# Tuning a minibinder against the plasmid pRiA4b ORF-3-like protein

The target is the plasmid pRiA4b ORF-3-like protein, or possibly one domain of it.

Target sequence: MGRVFKFRIELEGSNPKIWREFLVPSDITFYRLHHIVQIVMGWENYHLYEFTIDSYRIGQQFEDDGFNGPHEVIDSQRIKIGDVLKTKGQKLHYLYDFGDYWEHSLSLEMIIEDLAIPFPVCCAGELSCPPEDVGGLPGFYDFLRIMGKPKHSEYKEFKEWVKSKLVAIEGKYDPKKFHMEKVNWVLF

The binder is a helical miniprotein of 64 residues.

Starting design: MTMREAMLKIFDELEGVPQEEYYDLMFELFDKYLTEDEIAELKPKFAIVRDPIRVVRRLEKGEQ

A model of the two together, with the target as the first chain:
């Protein structure tokens, strides 16, 4: 029987808070966790990412990166989350898109012994993820303000632009809806 | 109606449904909108989603 981690993830700086809770097997890599987070949040995985816990940085290694800072990046494909996370309440930071700078906090909310899941399970969440490439939190809240004003000069451009985004269901973005069942459908 | 269209309609009808009733209603809506082959593919997977969620909720309540 396996061990399952329950995480809570929050998009930092969002108000009202955009968040999810989800279950993963404890023996997955951080690389796998990254992909699960992308699906659970609603991101499109077009950008770089990095996990930080304590002083450790975990993400993608670049062979010709001449940067040798004091905290080398650990290859996310080579390190399992269960080797790092041992205790309920441990937190880690997840940065997605170094340009838009989407910061998330992940909290290990529960460790469940003697449970096996064949795929990750999303079990709660609120609100839609911001559209990919909208320009970070400032761009997101400008986007929301403009989308609430159909006569605004940029309204038609944003309405057309958002249609191609993963978070737009049938070409419409609803910031208040989280489609948990759609997430779980993708996780299969 | 395509399977995607049917699932989106099902998800809309599930909006606001209490968690305790959620999957029972989902499976009733599967019978209404999906083909037998689509149900055979999807229903077991959503049961697998439901079961761990029940475990989590029990543990959160401090149930034995």
């Amino acid at each position: 029987m396996g061990r399952v981690f329950k995480f809570r993830i929050e998009l930092e700086g969002s108000n009202p808070k955009i968040w999810r809770e989800f279950l993963v097997p404890s023996d997955i890599t951080f690389y796998r966790l990254h992909h699960i987070v992308q699906i659970v949040m609603g991101w499109e995985n077009y950008h770089l990412y990095e996990f930080t816990i304590d002083s450790y940085r975990i993400g993608q290694q670049f062979e010709d990166d001449g940067f040798n800072g004091p905290h080398e990046v650990i290859d996310s494909q080579r390190i399992k989350i269960g080797d790092v996370l041992k205790t309920k309440g441990q937190k880690l930071h997840y940065l997605y898109d170094f340009g838009d700078y989407w910061e998330h906090s992940l909290s290990l909310e529960m460790i469940i012994e003697d449970l096996a899941i064949p795929f990750p399970v999303c079990c709660a969440g609120e609100l839609s993820c911001p559209p990919e490439d909208v320009g970070g939190l400032p761009g997101f809240y400008d986007f929301l303000r403009i989308m609430g004003k159909p006569k605004h000069s940029e309204y038609k451009e944003f309405k057309e632009w958002v249609k191609s985004k993963l978070v737009a269901i049938e070409g419409k973005y609803d910031p208040k809806k989280f489609h948990m069942e759609k997430v779980n459908w993708v996780l299969f | 109606m395509t399977m995607r269209e049917a699932m989106l309609k099902i998800f809309d009808e599930l909006e606001g449904v209490p968690q305790e009733e959620y999957y029972d209603l989902m499976f009733e809506l599967f019978d209404k909108y999906l083909t037998e082959d689509e149900i055979a593919e999807l229903k077991p997977k959503f049961a697998i989603v439901r079961d761990p969620i029940r475990v989590v909720r029990r543990l959160e309540k401090g149930e034995q």

The site spans a target helix carrying E181, N184 and W185, with F188 just beyond it, a loop holding I117, P118 and F119, and strands bearing K6, L23, M110, I112, V121 and C123. The binder's third helix lies across these regions, while its first two helices approach the target helix.

Every structure and outcome here comes from computation, and no affinity has been measured. Each step changes binder residues in the best design so far and is judged against that design.

## 1. V49→I and E60→D

Both changes fall in the third helix. V49 rests against target N184 and F188, while E60 forms a salt bridge with target K6 and sits near the like-charged E21.

Should the binder carry this pair, its predicted affinity for the target will hold about steady.

I49 additionally reaches target F119 and V121, and D60 keeps the salt bridge while touching M110. Each change preserves the side chain's character, which probably explains the tolerance, but the added contacts bring no evident gain. The starting design stays.

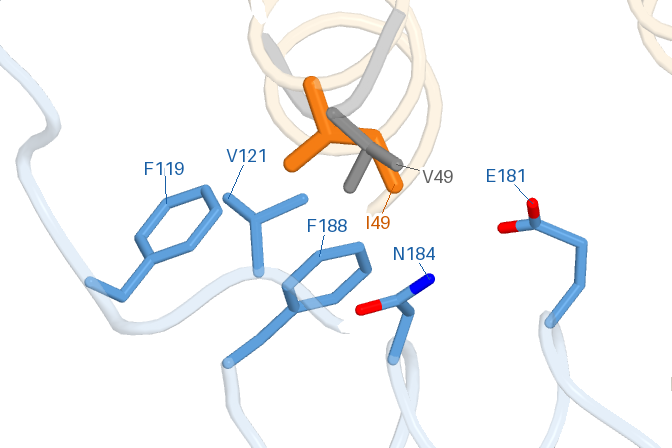
V49→I is shown with the old side chain in gray, the new one in orange, and target F119, V121, E181, N184 and F188 in blue. Only one of the repeated predictions is pictured each time, with dashes for its possible hydrogen bonds; the text follows the consensus of the predictions, so the two can differ.

## 2. F11→W and E60→K

F11, in the first helix, lies against target E181, K182 and W185. E60 supplies the negative partner for target K6.

With F11→W and E60→K, modelled affinity for the target worsens sharply.

The variant has no reliable bound arrangement to inspect. Lysine would turn the attraction to K6 into repulsion, and tryptophan may be too bulky at position 11. Either could be responsible, and neither is kept.

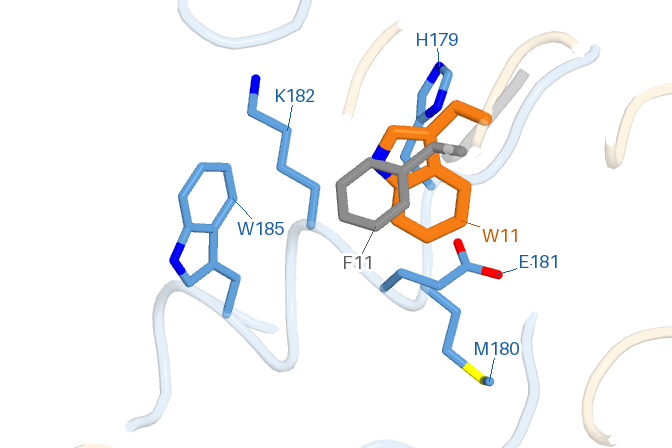
F11→W is laid onto the earlier design's pose, beside target H179, M180, E181, K182 and W185.

## 3. L42→H and F46→W

These residues sit a turn apart in the third helix. L42 touches target W185, and F46 meets E181, W185 and F188.

All told, the L42→H and F46→W variant is predicted to bind the target more strongly.

Neither new side chain holds a consistent target contact. Elsewhere, binder Q19 gains contact with target A124 and M180 and hydrogen-bonds to the G125 backbone, while binder M7 and F11 leave W185. The binder may have settled differently, but the local contacts do not explain the gain. Both changes carry forward.

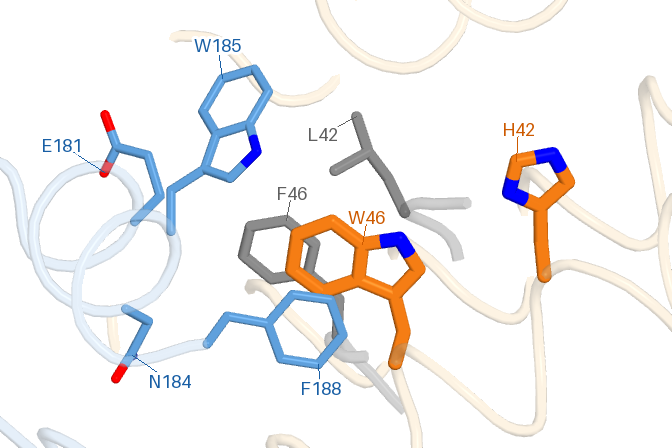
L42→H and F46→W appear with target E181, N184, W185 and F188.

## 4. K45→S and I53→L

Along the third helix, K45 leans on target F188 and I53 on target V121.

Against the target, K45→S with I53→L makes for a far worse predicted binder.

No dependable pose emerges. Serine lacks the carbon chain that lysine can lay against an aromatic ring, and leucine branches at a different point from isoleucine. Their effects cannot be separated, and both are dropped.

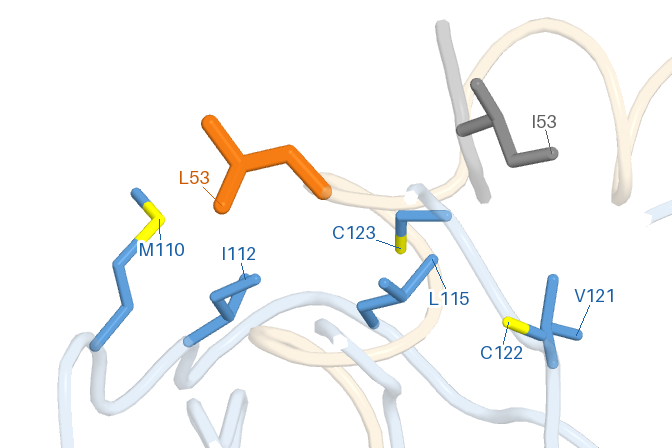
I53→L is overlaid on the earlier design's pose, among target M110, I112, L115, V121, C122 and C123.

## 5. K45→L, W46→F and P52→V

K45 touches target F188, W46 has no persistent target partner, and P52 sits against target I117. The change at 46 restores the starting residue.

Should the binder carry all three, its affinity for the target is expected to rise.

L45 spans target F119 and F188, F46 meets W185 and F188, and V52 touches both I117 and V121. Binder M3 and M7 also settle on W185, while the contacts Q19 gained in step 3 disappear. Leucine and valine plausibly suit this greasy surface, and removing proline may steady the helix. Credit belongs to the set, which joins H42 in the best design so far.

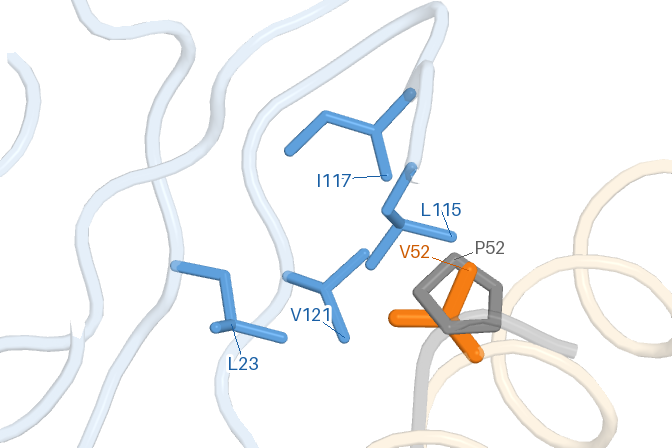
P52→V is shown near target L23, L115, I117 and V121.

## 6. L45→F

L45 lies against the rings of target F119 and F188.

With L45→F alone, computed affinity for the target drops steeply.

F45 keeps both partners and adds N184 and W185, but binder F46 and V49 lose their hold on F188. The larger ring seems to displace its neighbours, so a residue can touch more of the target while the whole interface suffers. Leucine stays.

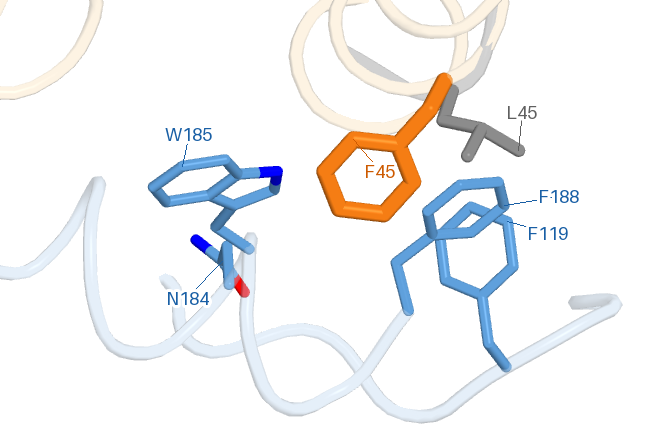
L45→F is drawn with target F119, N184, W185 and F188.

## 7. F46→V, L59→I and E60→L

F46 covers target W185 and F188. Farther along the helix, L59 touches target M110 and I112, and E60 pairs with K6, brushes M110 and lies near E21.

Taken together, these changes give a variant predicted to bind much more weakly.

Its placement on the target is uncertain. Valine removes an aromatic surface, leucine cannot form the salt bridge, and valine and isoleucine both favour helices less than the residues they replace. Any of these could contribute, and none of the changes is retained.

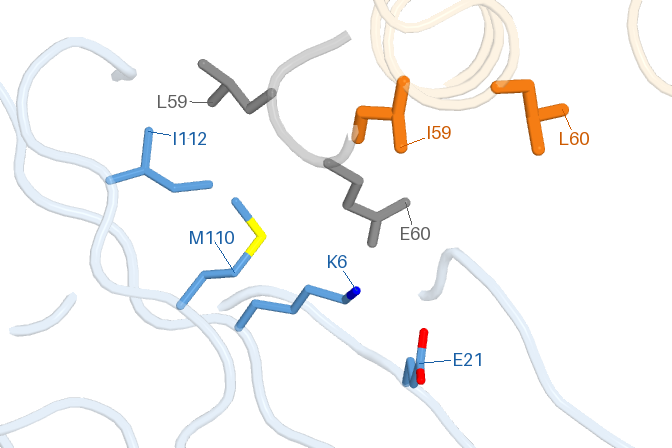
L59→I and E60→L are placed on the earlier design's pose, next to target K6, E21, M110 and I112.

## 8. M26→T

M26, in the second helix, only grazes target E181.

Against the target, M26→T makes for a much poorer binder in the prediction.

T26 has no lasting target contact, and binder R57 gains a salt bridge with target E21. These differences hardly explain so large a loss. Methionine may support the binder's own helix packing in a way that short, polar threonine cannot. M26 remains.

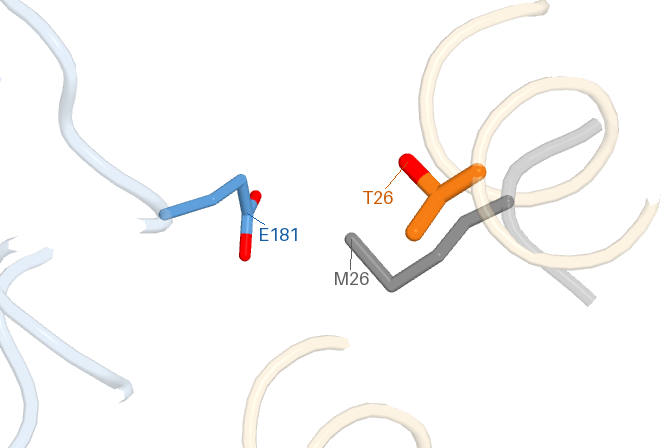
M26→T is shown alongside target E181.

## 9. I53→H

In the best design so far, I53 rests on target C123.

Should the binder carry I53→H, its modelled affinity will stay roughly level.

H53 keeps that contact, reaches target M180 and hydrogen-bonds to the C122 backbone, while binder E15 loses touch with target K177. The new bond may merely repay the cost of taking a polar ring out of water. Isoleucine is retained.

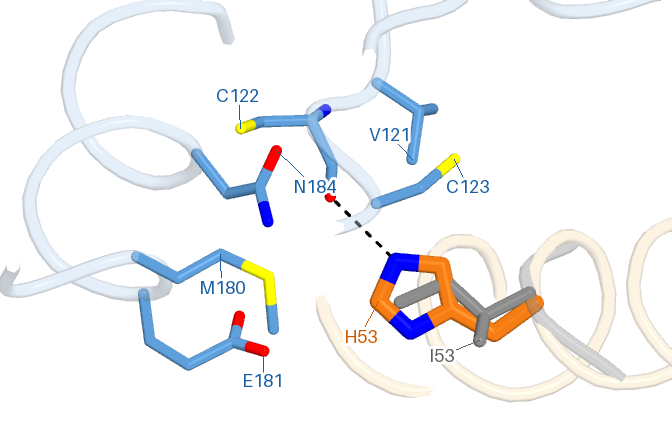
I53→H appears among target V121, C122, C123, M180, E181 and N184.

## 10. E20→D, L45→H and V52→I

E20, in the second helix, makes no regular contact with the target. L45 touches target F119 and F188, and V52 touches I117 and V121.

With these three changes, predicted affinity for the target worsens.

D20 still has no steady partner, I52 keeps valine's contacts, and binder V56 gains target I112. H45 retains both aromatic partners and hydrogen-bonds to the N184 backbone, but binder F46 and V49 lose F188. The resemblance to step 6 points toward position 45 without isolating it. The set is discarded.

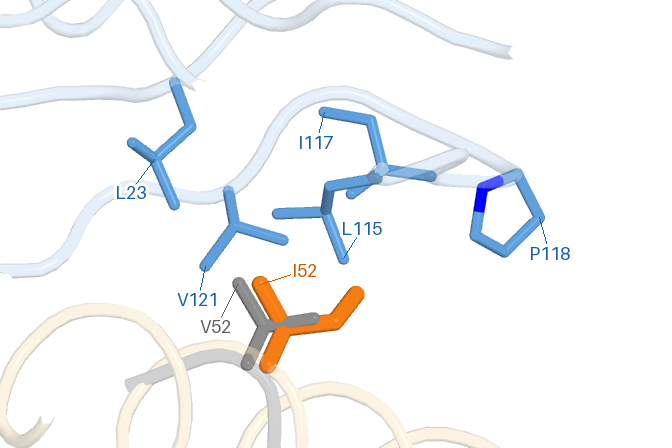
V52→I is pictured with target L23, L115, I117, P118 and V121.

## 11. R4→Q, F46→Y and L59→F

R4, in the first helix, just skims target W185. F46 contacts W185 and F188, and L59 contacts M110 and I112.

All told, this triple variant is expected to bind the target more weakly.

Q4 has no stable target contact, and F59 keeps only M110. Y46 touches target E181 and hydrogen-bonds to its backbone, but leaves W185 and F188. The polar bond probably fails to make up for the nonpolar packing lost at 46 and 59. None of the three is kept.

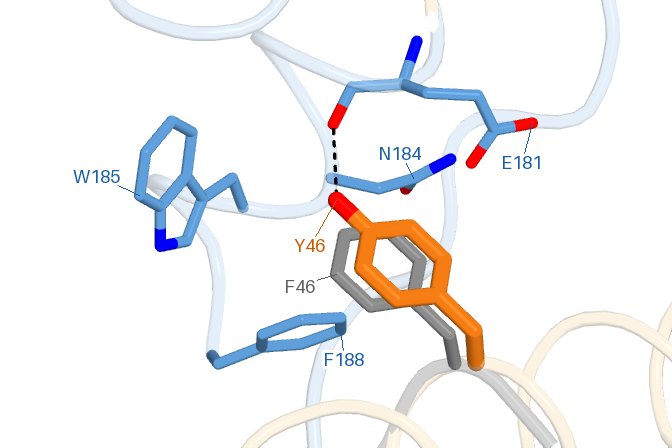
F46→Y is displayed with target E181, N184, W185 and F188.

## 12. L45→P and F46→I

L45 and F46 together cover target F119, W185 and F188.

Against the target, L45→P with F46→I makes for a markedly worse computed binder.

No trustworthy complex results. Proline lacks the backbone hydrogen that helical bonding needs, and isoleucine offers no ring to the target's aromatics. The pair likely disturbs both the helix and its packing, and is set aside.

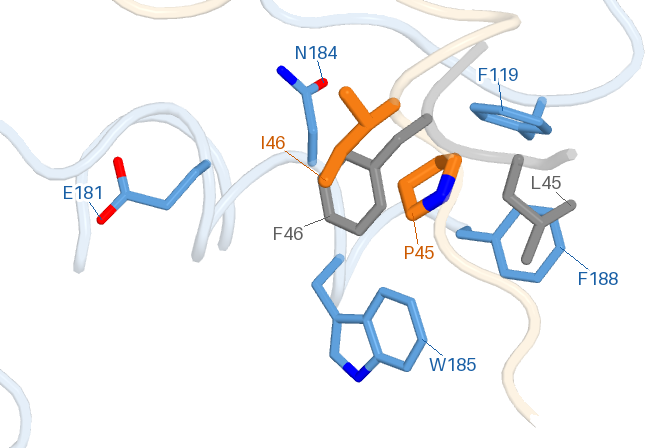
L45→P and F46→I are superimposed on the earlier design's pose, near target F119, E181, N184, W185 and F188.

## 13. M7→F

M7 extends from the first helix to target W185.

Should the binder carry M7→F, its predicted affinity will fall.

F7 still touches W185, but binder M3 no longer does. Flexible methionine may share this tryptophan with its neighbours more easily than a rigid ring can. M7 is kept.

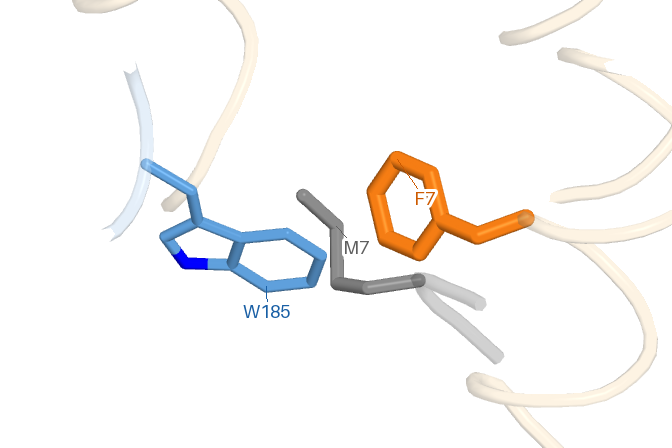
M7→F is shown beside target W185.

## 14. L45→Q and V49→D

L45 contacts target F119 and F188, and V49, a turn later, contacts N184 and F188.

With L45→Q and V49→D, expected affinity for the target declines severely.

Q45 keeps leucine's partners and hydrogen-bonds to the N184 backbone. D49 touches V121 and N184 but not F188, while binder F46 loses F188 and V52 loses V121. Putting a polar amide and a negative charge against this largely nonpolar surface is probably costly. Neither change carries forward.

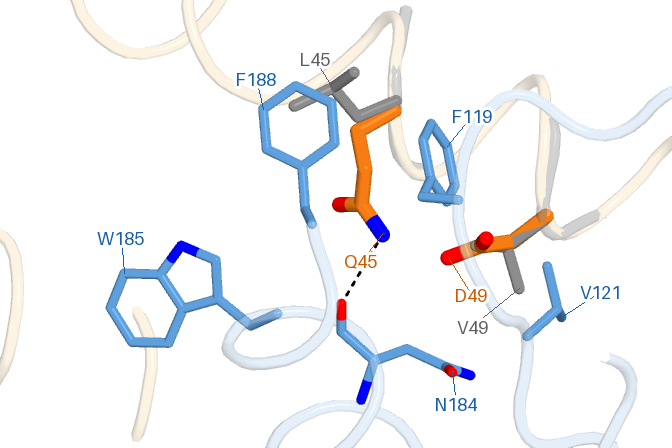
L45→Q and V49→D are drawn among target F119, V121, N184, W185 and F188.

## 15. F46→W

F46 rests on target W185 and F188. Unlike in step 3, this change is made alone, with L45 and V52 in place.

All told, the F46→W variant is predicted to bind the target more strongly.

W46 keeps both aromatic partners and extends to E181 and N184. Binder R4 gains contact with W185, while H42 loses its packing and hydrogen bond there. The broader ring likely covers the target helix more fully. Since tryptophan had no steady contact in step 3, its fit appears to depend on its neighbours. The change is kept.

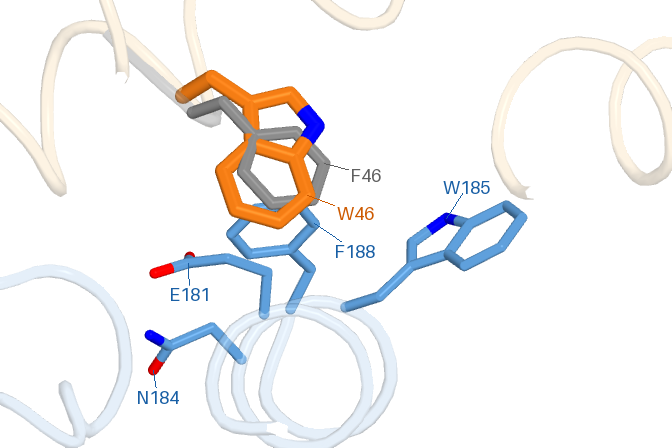
F46→W is seen with target E181, N184, W185 and F188.

## What this target wants from a binder

The best design overall comes from step 15 and differs from the start by L42→H, K45→L, F46→W and P52→V. It is predicted to bind far better than the starting design, with a confidently modelled interface.

Final design: MTMREAMLKIFDELEGVPQEEYYDLMFELFDKYLTEDEIAEHKPLWAIVRDVIRVVRRLEKGEQ

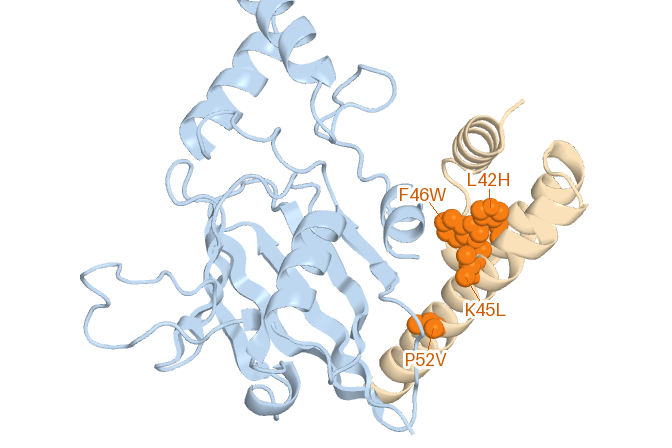
The whole final complex shows the target in pale blue and the binder in pale orange, with side chains that differ from the start as orange spheres.

The predictions favour a mostly nonpolar face on the binder's third helix. Leucine at 45 lies against target F119 and F188, and tryptophan at 46 spreads over E181, N184, W185 and F188. Valine or isoleucine suits 49, and valine at 52 meets target I117 and V121. Position 53 accepts isoleucine or histidine. I48 and V56, never varied, extend this face, and L59 continues it to target M110 and I112.

Around that core, the favoured designs keep an acidic residue at 60 opposite target K6, F11 against the target helix, and methionine at both 7 and 26, even though M26 has little to do with the target directly.

The predictions disfavour phenylalanine at 7 or 45 and threonine at 26, each tested alone. With less certainty, since the changes came in groups, they disfavour proline, serine, histidine or glutamine at 45, tyrosine or smaller aliphatic residues at 46, aspartate at 49, and loss of the negative charge at 60. Above all, they argue against gaining a contact or hydrogen bond at the expense of the shared packing on target W185 and F188.